How does an antibody grip a surface crowded with aspartates and glutamates? Their carboxylates are comfortable in water and costly to bury, and only a few greasy side chains lie among them. This is the problem posed by a Hedgehog/Intein (Hint) domain-containing protein from Alphaproteobacteria.

Target sequence: MSCDLNNLSVLAYANGFTLWHYTTEDVDTDVDDADYFLDARDLLKVGDMILANTETAEASPKGGIFRVLAVSDTSVDVSNMTAVGATNT

Starting antibody Fv: VH: EVQLLESGGGLVQPGGSLRLSCAASGFTFKDNTLAWVRQAPGKGLEWVSRIGSYSGPTHYADSVKGRFTISRDNSKNTLYLQMNSLRAEDTAVYYCAGDGYYQDPYGDYKRIRGPAHWGQGTLVTVSS VL: DIQMTQSPSSLSASVGDRVTITCRASQSVRTSLAWYQQKPGKAPKLLIYKAGLLYTGVPSRFSGSGSGTEFSLTISGLQPDDFATYYCQQAYSYTYTFGQGTKVEIK

The two are predicted to dock like this:
């Protein structure tokens, strides 16, 4: 599985920092694989953040934030997803 | 130490049902992707099903879709496989398995997509 | 589904030999390829993940290479403990398809 570029959008840009949104049916722990965002390597920069909605076809979809940690010709390394709104008691 | 222990195997007639269990310890169960992999006697490995962390997405091999259901009980650290409408070709050792993790240079734990931890297996025989 | 084909299906080798097993995917799996070792009556053990990374505790005589559709596992300096069946497995899709296996036997 790999990134669908049609689902990757710029939300804001300032001073070399880009905030992205990404939406996918894929699992967050598949999204953070170094091959996943490879097709976006010319768009993503170290220090960018990606607001993400993952597992969007599930009964309990997930939301969170990835940080772009490294970019090369062969990989785009992002952090584990930091969950947002994970608890609702 | 990661431990996975399968149970519930046995002899069953064609068309019958069986429920396999896998007791897990030595890791945070709810955070792990888990799978069933089977091996018919003298044959190769065949992936059967997987379930994502928490109550995440399930996926099935075409050979078992509609007949088998994978589930997990995170409060009991237990993975299940409900097998219905069993056939002779379902005869195999069934392994409970869990994906591994590695630590990247930034300190994040990344999932190895594929089983790194395996139980000893439980034999299911479907025969009249 | 992505089909995985291993070659050869079996081989005979002597202690100290260099052996190479190949695995071909029916479509690109990028680097999402793992190798397993299995001995009779035992569960498989993970050797290599992401085509070329050694899993924890695996001896350095094992190495993996390849990307896309063609991959190889090499054992440099075969040891008695290495006589086993080896499987490749793709992890690009959610279906975790295994190759049919390669049996390595003592000559």
């Amino acid at each position: 599985m790999s990134c669908d570029l049609n689902n990757l959008s710029v939300l804001a840009y300032a001073n070399g920092f880009t905030l992205w949104h990404y939406t996918t049916e894929d699992v967050d722990t598949d999204v953070d694989d170094a091959d996943y965002f490879l097709d976006a390597r010319d768009l993503l920069k170290v220090g960018d953040m990606i607001l993400a909605n993952t597992e969007t076809a599930e009964a309990s979809p997930k939301g969170g934030i990835f940080r772009v940690l490294a970019v090369s010709d062969t990989s785009v390394d992002v952090s584990n997803m930091t969950a947002v709104g994970a608890t609702n008691t | 130490e990661v431990q996975l222990l399968e149970s519930g195997g046995g002899l069953v007639q064609p068309g019958g049902s069986l429920r396999l269990s896998c007791a897990a310890s030595g890791f945070t169960f709810k955070d792990n992707t888990l799978a069933w992999v089977r091996q018919a006697p003298g044959k190769g490995l065949e992936w059967v099903s997987r379930i994502g962390s928490y109550s995440g997405p399930t996926h099935y091999a075409d050979s078992v879709k509609g007949r088998f259901t994978i589930s997990r009980d995170n409060s009991k650290n237990t993975l299940y496989l409900q097998m219905n409408s069993l056939r002779a070709e379902d005869t195999a050792v069934y392994y409970c398995a869990g994906d591994g993790y590695y630590q990247d240079p930034y300190g994040d734990y990344k999932r190895i997509r594929g089983p790194a931890h395996w139980g000893q297996g439980t034999l299911v025989t479907v025969s009249s | 589904d992505i089909q995985m084909t291993q070659s050869p299906s079996s081989l005979s080798a002597s202690v100290g030999d260099r052996v190479t097993i190949t695995c071909r995917a029916s479509q690109s799996v990028r680097t999402s390829l793992a190798w397993y070792q299995q001995k009779p009556g035992k569960a498989p053990k993970l050797l290599i993940y992401k085509a070329g990374l050694l899993y924890t505790g695996v001896p350095s005589r094992f190495s993996g290479s390849g990307s896309g559709t063609e991959f190889s596992l090499t054992i440099s300096g075969l040891q008695p403990d290495d006589f086993a069946t080896y499987y490749c497995q793709q992890a690009y899709s959610y279906t975790y398809t295994f190759g049919q296996g390669t049996k390595v036997e003592i000559k």

All structures here are computed, and every ranking reflects predicted binding rather than measurement. H: and L: mark the antibody's heavy and light chains, each numbered sequentially, and unprefixed residues are the target's. Each mutant is compared with the parent, the best design so far, and replaces it only by ranking better.

## H:D108N + H:K110V

In CDR-H3, H:Asp108 hydrogen-bonds to Asn80's backbone, while H:Lys110 pairs with Asp77 and bonds to the backbones of Asp32 and Val78. What happens without both charges?

The mutant ranks far worse and has no reliable pose. Valine can replace none of lysine's polar contacts, a likely cause, though the mutations are not separated.

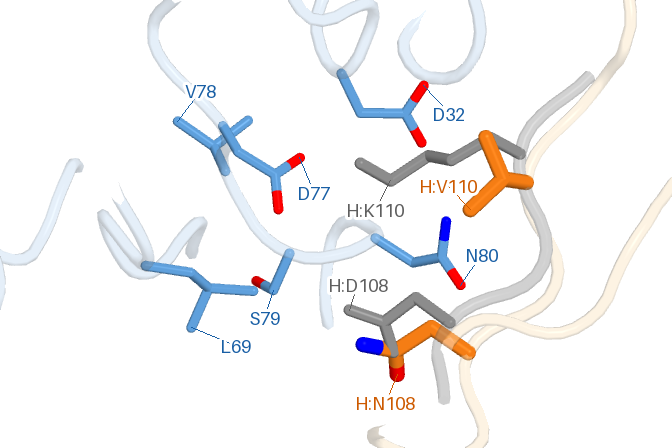
H:K110V + H:D108N overlaid on the parent's pose near Asp32, Asp77 and Asn80, with old side chains gray, new ones orange and target residues blue. In every panel, a dashed line is a polar contact in that particular model; the description keeps to bonds found in a majority of the models.

## H:G52Q + H:Y109S

H:Gly52 in CDR-H2 makes no steady contact, and H:Tyr109 holds Asn80 through its backbone. What if the first grows and the second shrinks?

This pair ranks better and becomes the parent. H:Gln52 reaches Val27, and H:Ser109 keeps the backbone bond. The added packing may outweigh hydrogen bonds lost from H:Asp108 and L:Tyr94, but either mutation could be responsible.

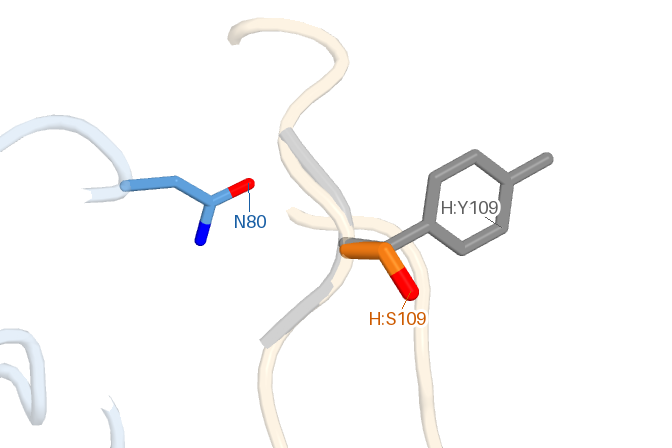
H:Y109S beside Asn80.

## H:R113Y + L:T31S

H:Arg113 in CDR-H3 forms salt bridges with Asp30 and Asp33, and L:Thr31 in CDR-L1 hydrogen-bonds to Asp35. Can tyrosine and serine do these jobs?

The result ranks far worse. H:Tyr113 packs and hydrogen-bonds around Asp30 but offers no charge, which probably matters between carboxylates. L:Ser31 only grazes Asp35, and H:Arg111 stops packing against Thr29.

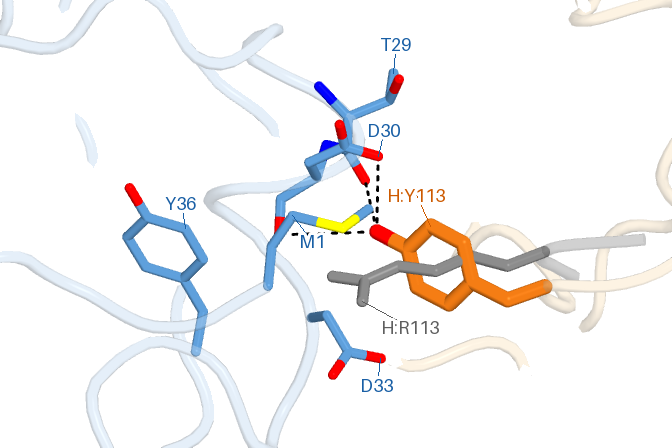
H:R113Y among Thr29, Asp30 and Asp33.

## H:D104V + L:S32L

H:Asp104 in CDR-H3 sits near the like-charged Asp77, and L:Ser32 brushes Asp35. How do hydrophobic replacements fare?

They rank worse. H:Val104 finds no steady partner, and L:Leu32 skims Asp33 and Asp35. Meanwhile H:Tyr106 leaves Leu69 and Ala70, perhaps cancelling any relief from repulsion.

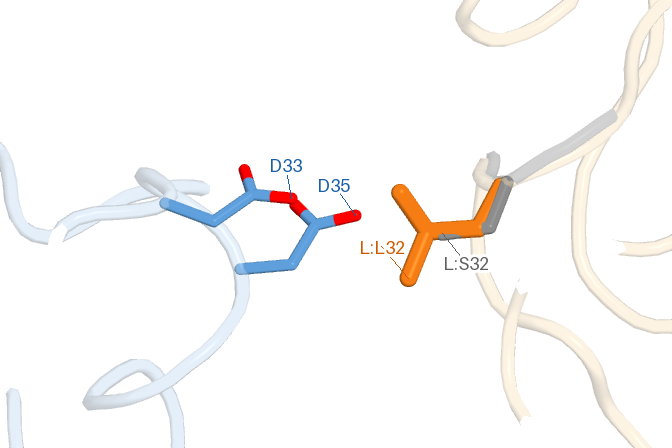
L:S32L beside Asp33 and Asp35.

## H:S109Q + H:R111Y + L:S93M

H:Ser109 bonds to Asn80, H:Arg111 holds Thr29 and pairs with Asp30, and L:Ser93 in CDR-L3 hardly meets Met1. What does this triple exchange do?

No convincing pose emerges, and it ranks far worse. Losing the Asp30 salt bridge is a plausible cause, though all three mutations remain suspects.

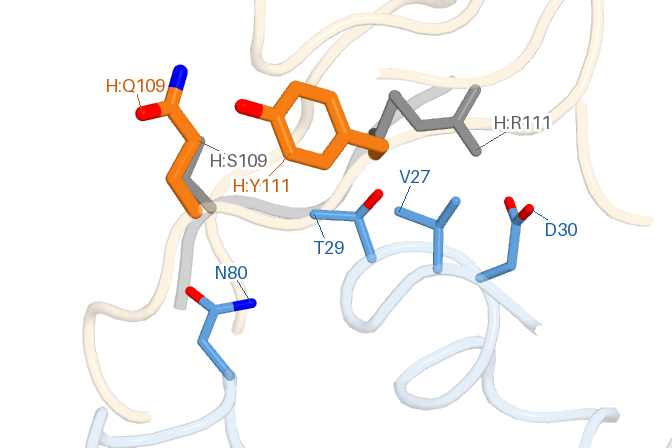
H:R111Y + H:S109Q with Thr29, Asp30 and Asn80.

## H:G56Y + H:R113W

H:Gly56 in CDR-H2 lies at the fringe of Glu58, while H:Arg113 bridges Asp30 and Asp33. Is there a place for large rings here?

This mutant ranks far worse, without a dependable pose. Tryptophan cannot balance the aspartates, and replacing glycine may also strain the loop.

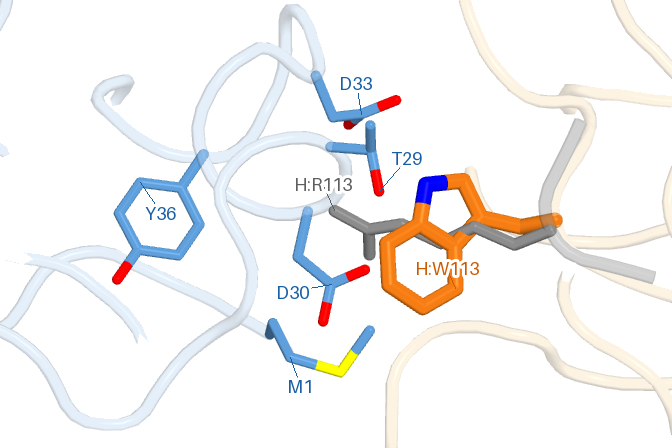
H:R113W near Asp30 and Asp33.

## H:Q52L + H:S109P

H:Gln52 rests on Val27, and H:Ser109 makes its backbone bond to Asn80. What do leucine and proline bring?

The pair ranks worse. Both contacts survive, but H:Pro57 loses Val27 and H:Asp108 loses Ser79, suggesting that the neighbours shift.

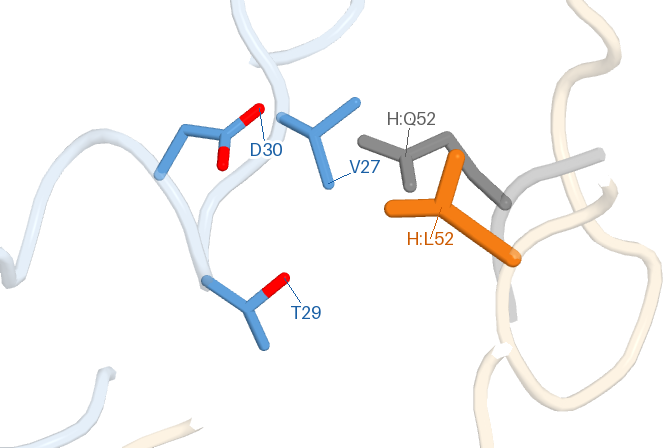
H:Q52L with Val27, Thr29 and Asp30.

## H:Q52L + H:D104H + L:Y92I

H:Gln52 touches Val27, H:Asp104 faces Asp77, and L:Tyr92 in CDR-L3 packs against Met1 and bonds to Met1 and Ser2. How does this combination compare?

It ranks far worse, although H:Leu52 keeps Val27 and H:His104 hydrogen-bonds to Asp77. L:Ile92 retains only the backbone bond to Met1, and CDR-H3 sheds packing on Asp32, Ala70 and Ser79. These losses may outweigh the gains.

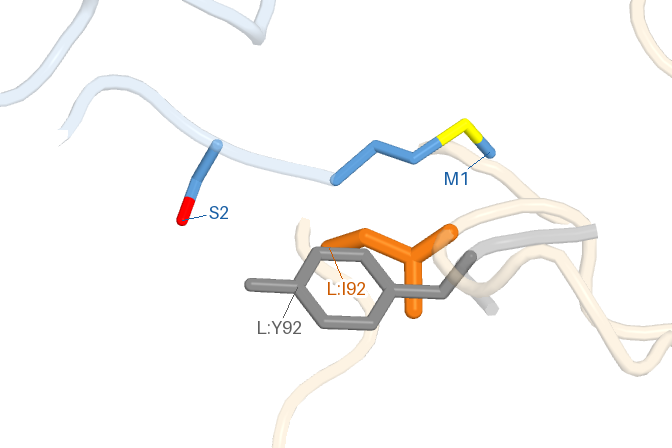
L:Y92I beside Met1 and Ser2.

## H:R111Y + L:Y92L

H:Arg111 engages Thr29 and Asp30, and L:Tyr92 covers Met1. Can the ring move to one site and leucine take the other?

The design ranks far worse and lacks a trustworthy pose. Both mutants carrying H:R111Y behave this way, implicating the arginine without isolating it.

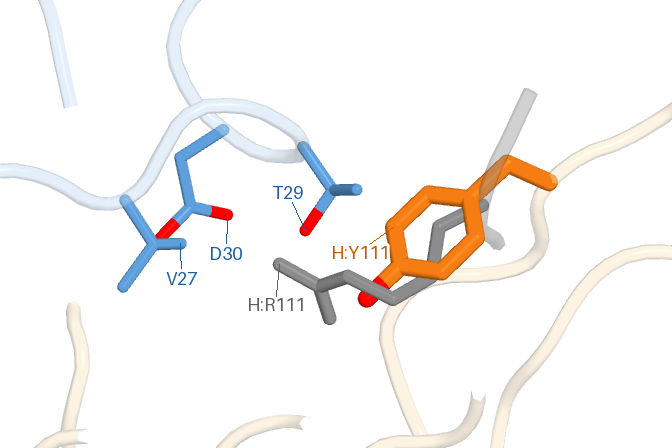
H:R111Y superimposed on the parent's pose near Val27, Thr29 and Asp30.

## H:Y54R + H:Y106H

H:Tyr54 in CDR-H2 grazes Lys62, and H:Tyr106 lies against Leu69, Ala70 and Asp77. What follows from making both more polar?

The ranking is essentially unchanged, so the parent stays. H:His106 keeps Leu69 and hydrogen-bonds to Asp77 but loses Ala70, while H:Arg54 puts positive charge near Lys62. Gains and costs may cancel.

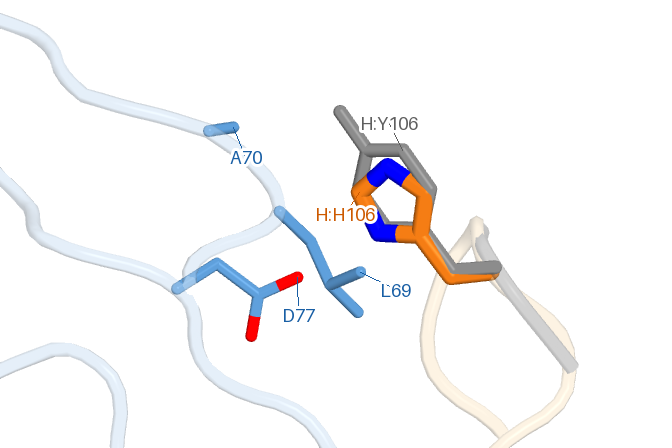
H:Y106H with Leu69, Ala70 and Asp77.

## H:P57R + H:S109N + L:Y94F

H:Pro57 in CDR-H2 packs against Val27 and Glu58, H:Ser109 bonds to Asn80, and L:Tyr94 touches Met1 and hydrogen-bonds to Asp26. Where does changing all three lead?

It leads to a mutant that ranks far worse. H:Asn109 keeps its bond, but H:Arg57 trades proline's packing for a bond to Glu25's backbone, and L:Phe94 loses Asp26. Added positive charge apparently cannot cover these losses.

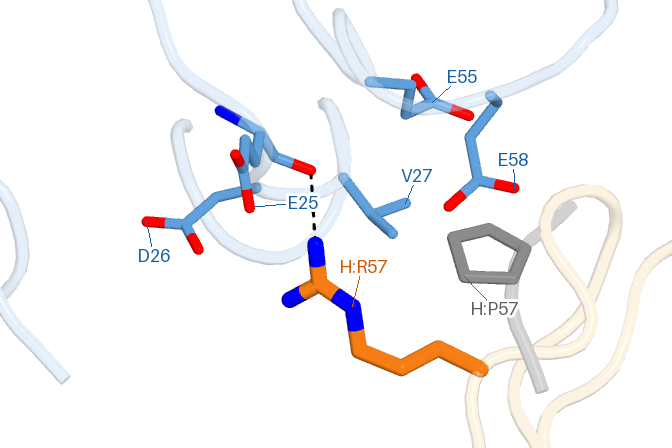
H:P57R near Glu25, Val27 and Glu58.

## H:D104F + H:S109R + L:R30I

H:Asp104 neighbours Asp77, H:Ser109 holds Asn80, and L:Arg30 in CDR-L1 pairs with Asp39 and bonds to Asp35's backbone. What if the charges are redistributed?

The mutant ranks far worse, with its pose unresolved. Isoleucine cannot pair with Asp39, and the bulkier heavy-chain residues may contribute too.

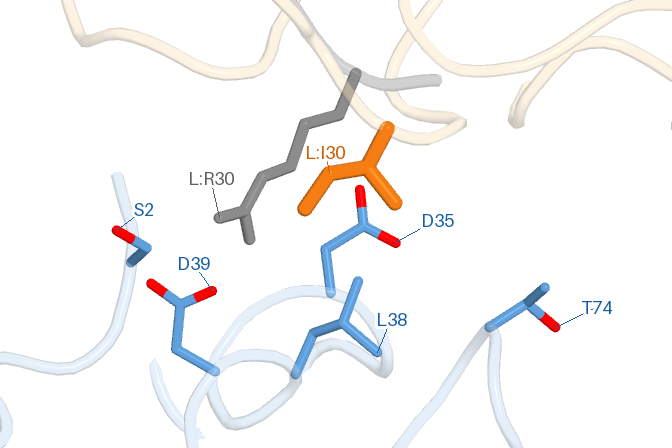
L:R30I near Asp35, Leu38 and Asp39.

## H:D104S + H:D108Q + L:Y94R

H:Asp104 sits by Asp77, H:Asp108 packs against Ser79 and Asn80, and L:Tyr94 bonds to Asp26. How does the site respond to serine, glutamine and arginine?

This trio ranks better and is the new parent. H:Ser104 removes a like charge, H:Gln108 reaches Leu69 and bonds to Asn80's backbone, and L:Arg94 forms a salt bridge with Asp26 while keeping Met1. Better charge matching is a reasonable explanation, though no single mutation can claim it.

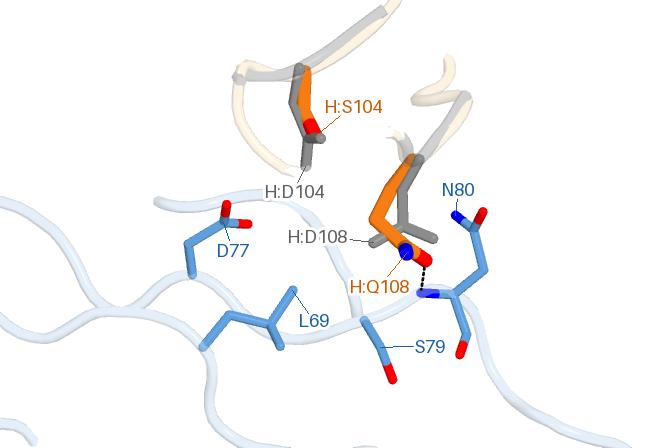
H:D108Q + H:D104S with Leu69, Asp77, Ser79 and Asn80.

## H:R113Y + L:R94Y

H:Arg113 pairs with Asp30 and Asp33, and L:Arg94 with Asp26. Can tyrosines stand in for both?

Together they rank far worse. Hydrogen bonds to Asp30 and Asp26 remain, but the salt bridges go. Since earlier parents carry L:Tyr94, suspicion falls more heavily on H:R113Y.

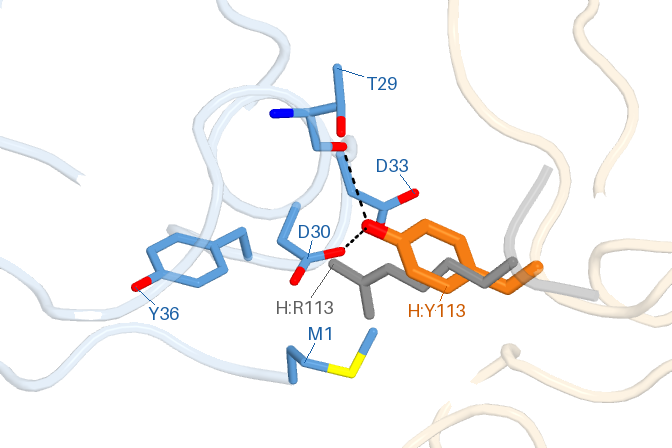
H:R113Y with Met1, Asp30 and Asp33.

## H:R113Y + L:R30Y

H:Arg113 holds Asp30 and Asp33, while L:Arg30 spans Asp35, Leu38 and Asp39. What about tyrosines at these positions?

The mutant ranks far worse. H:Tyr113 bonds around Asp30, and L:Tyr30 keeps only Leu38. L:Lys50 gains a salt bridge to Asp35, seemingly too little to replace those lost.

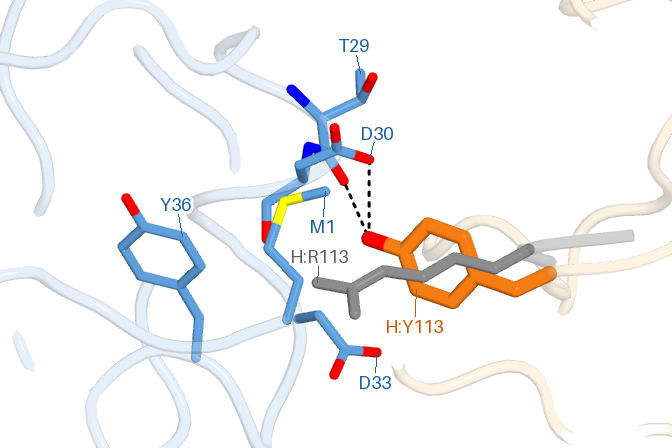
H:R113Y beside Thr29, Asp30 and Asp33.

## L:Y92P + L:R94G

L:Tyr92 and L:Arg94 both pack against Met1, and the arginine pairs with Asp26. How much do these side chains matter?

Replacing them ranks worse. L:Pro92 keeps just the backbone bond, L:Gly94 scarcely reaches Met1, and heavy-chain hydrogen bonds to Asp30 disappear. CDR-L3 may therefore help seat its neighbours.

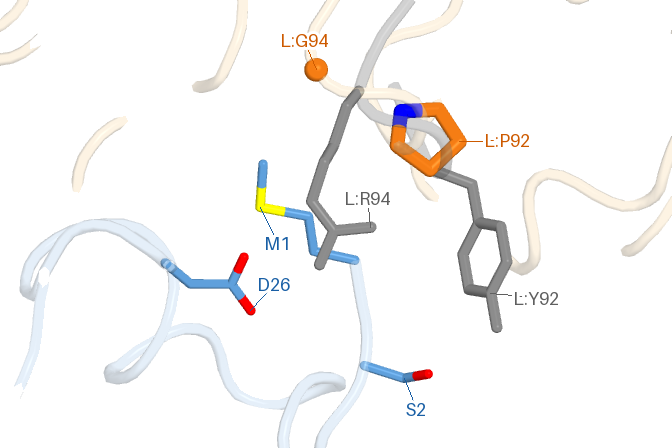
L:Y92P + L:R94G with Met1, Ser2 and Asp26.

## H:Y106F + H:R113Y

H:Tyr106 covers Leu69 and Ala70, and H:Arg113 bridges Asp30 and Asp33. What happens when one loses its hydroxyl and the other its charge?

This pair ranks worse. H:Phe106 preserves the packing, pointing to the missing salt bridges at H:Tyr113. As in every H:R113Y mutant, H:Arg111 also stops packing against Thr29. The contacts do not explain why this drop is smaller.

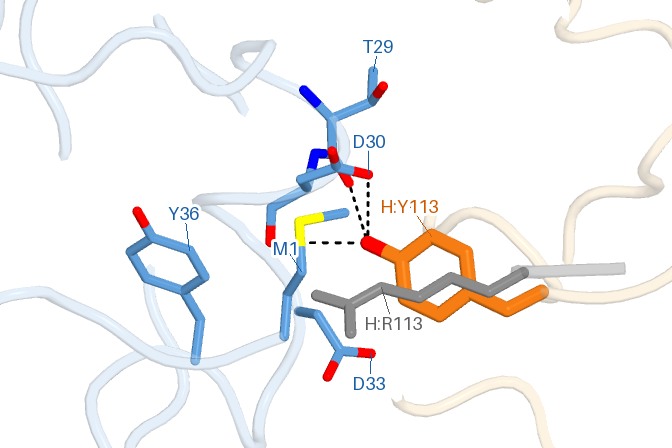
H:R113Y near Thr29, Asp30 and Asp33.

## What the predictions favor

The best design carries H:G52Q + H:D104S + H:D108Q + H:Y109S + L:Y94R. It ranks better than the start, with a moderately confident predicted interface.

Final sequence: VH: EVQLLESGGGLVQPGGSLRLSCAASGFTFKDNTLAWVRQAPGKGLEWVSRIQSYSGPTHYADSVKGRFTISRDNSKNTLYLQMNSLRAEDTAVYYCAGDGYYQSPYGQSKRIRGPAHWGQGTLVTVSS VL: DIQMTQSPSSLSASVGDRVTITCRASQSVRTSLAWYQQKPGKAPKLLIYKAGLLYTGVPSRFSGSGSGTEFSLTISGLQPDDFATYYCQQAYSRTYTFGQGTKVEIK

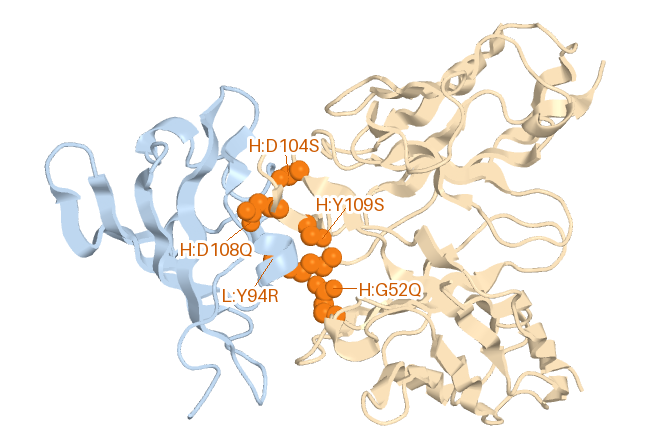
The final complex, with the target pale blue, the antibody pale orange and side chains changed from the start as orange spheres.

The predictions favor long, positive side chains placed against particular aspartates: H:Lys110 at Asp77, H:Arg111 at Asp30, H:Arg113 at Asp30 and Asp33, L:Arg30 at Asp39 and L:Arg94 at Asp26. L:Lys50 also pairs with Asp33 but is untested.

Around these, they favor close packing by L:Tyr92 on Met1, H:Gln52 and H:Pro57 on Val27, and a ring at H:106 on Leu69. Neutral polar residues appear to suit H:104 and H:108, while H:109 holds Asn80 through its backbone and needs no large side chain for that.

They disfavor trading salt bridges for aromatic or greasy residues, stripping CDR-L3 of its packing, and adding positive charge without an acidic partner. Because every mutant combines mutations, each single-position preference remains an inference.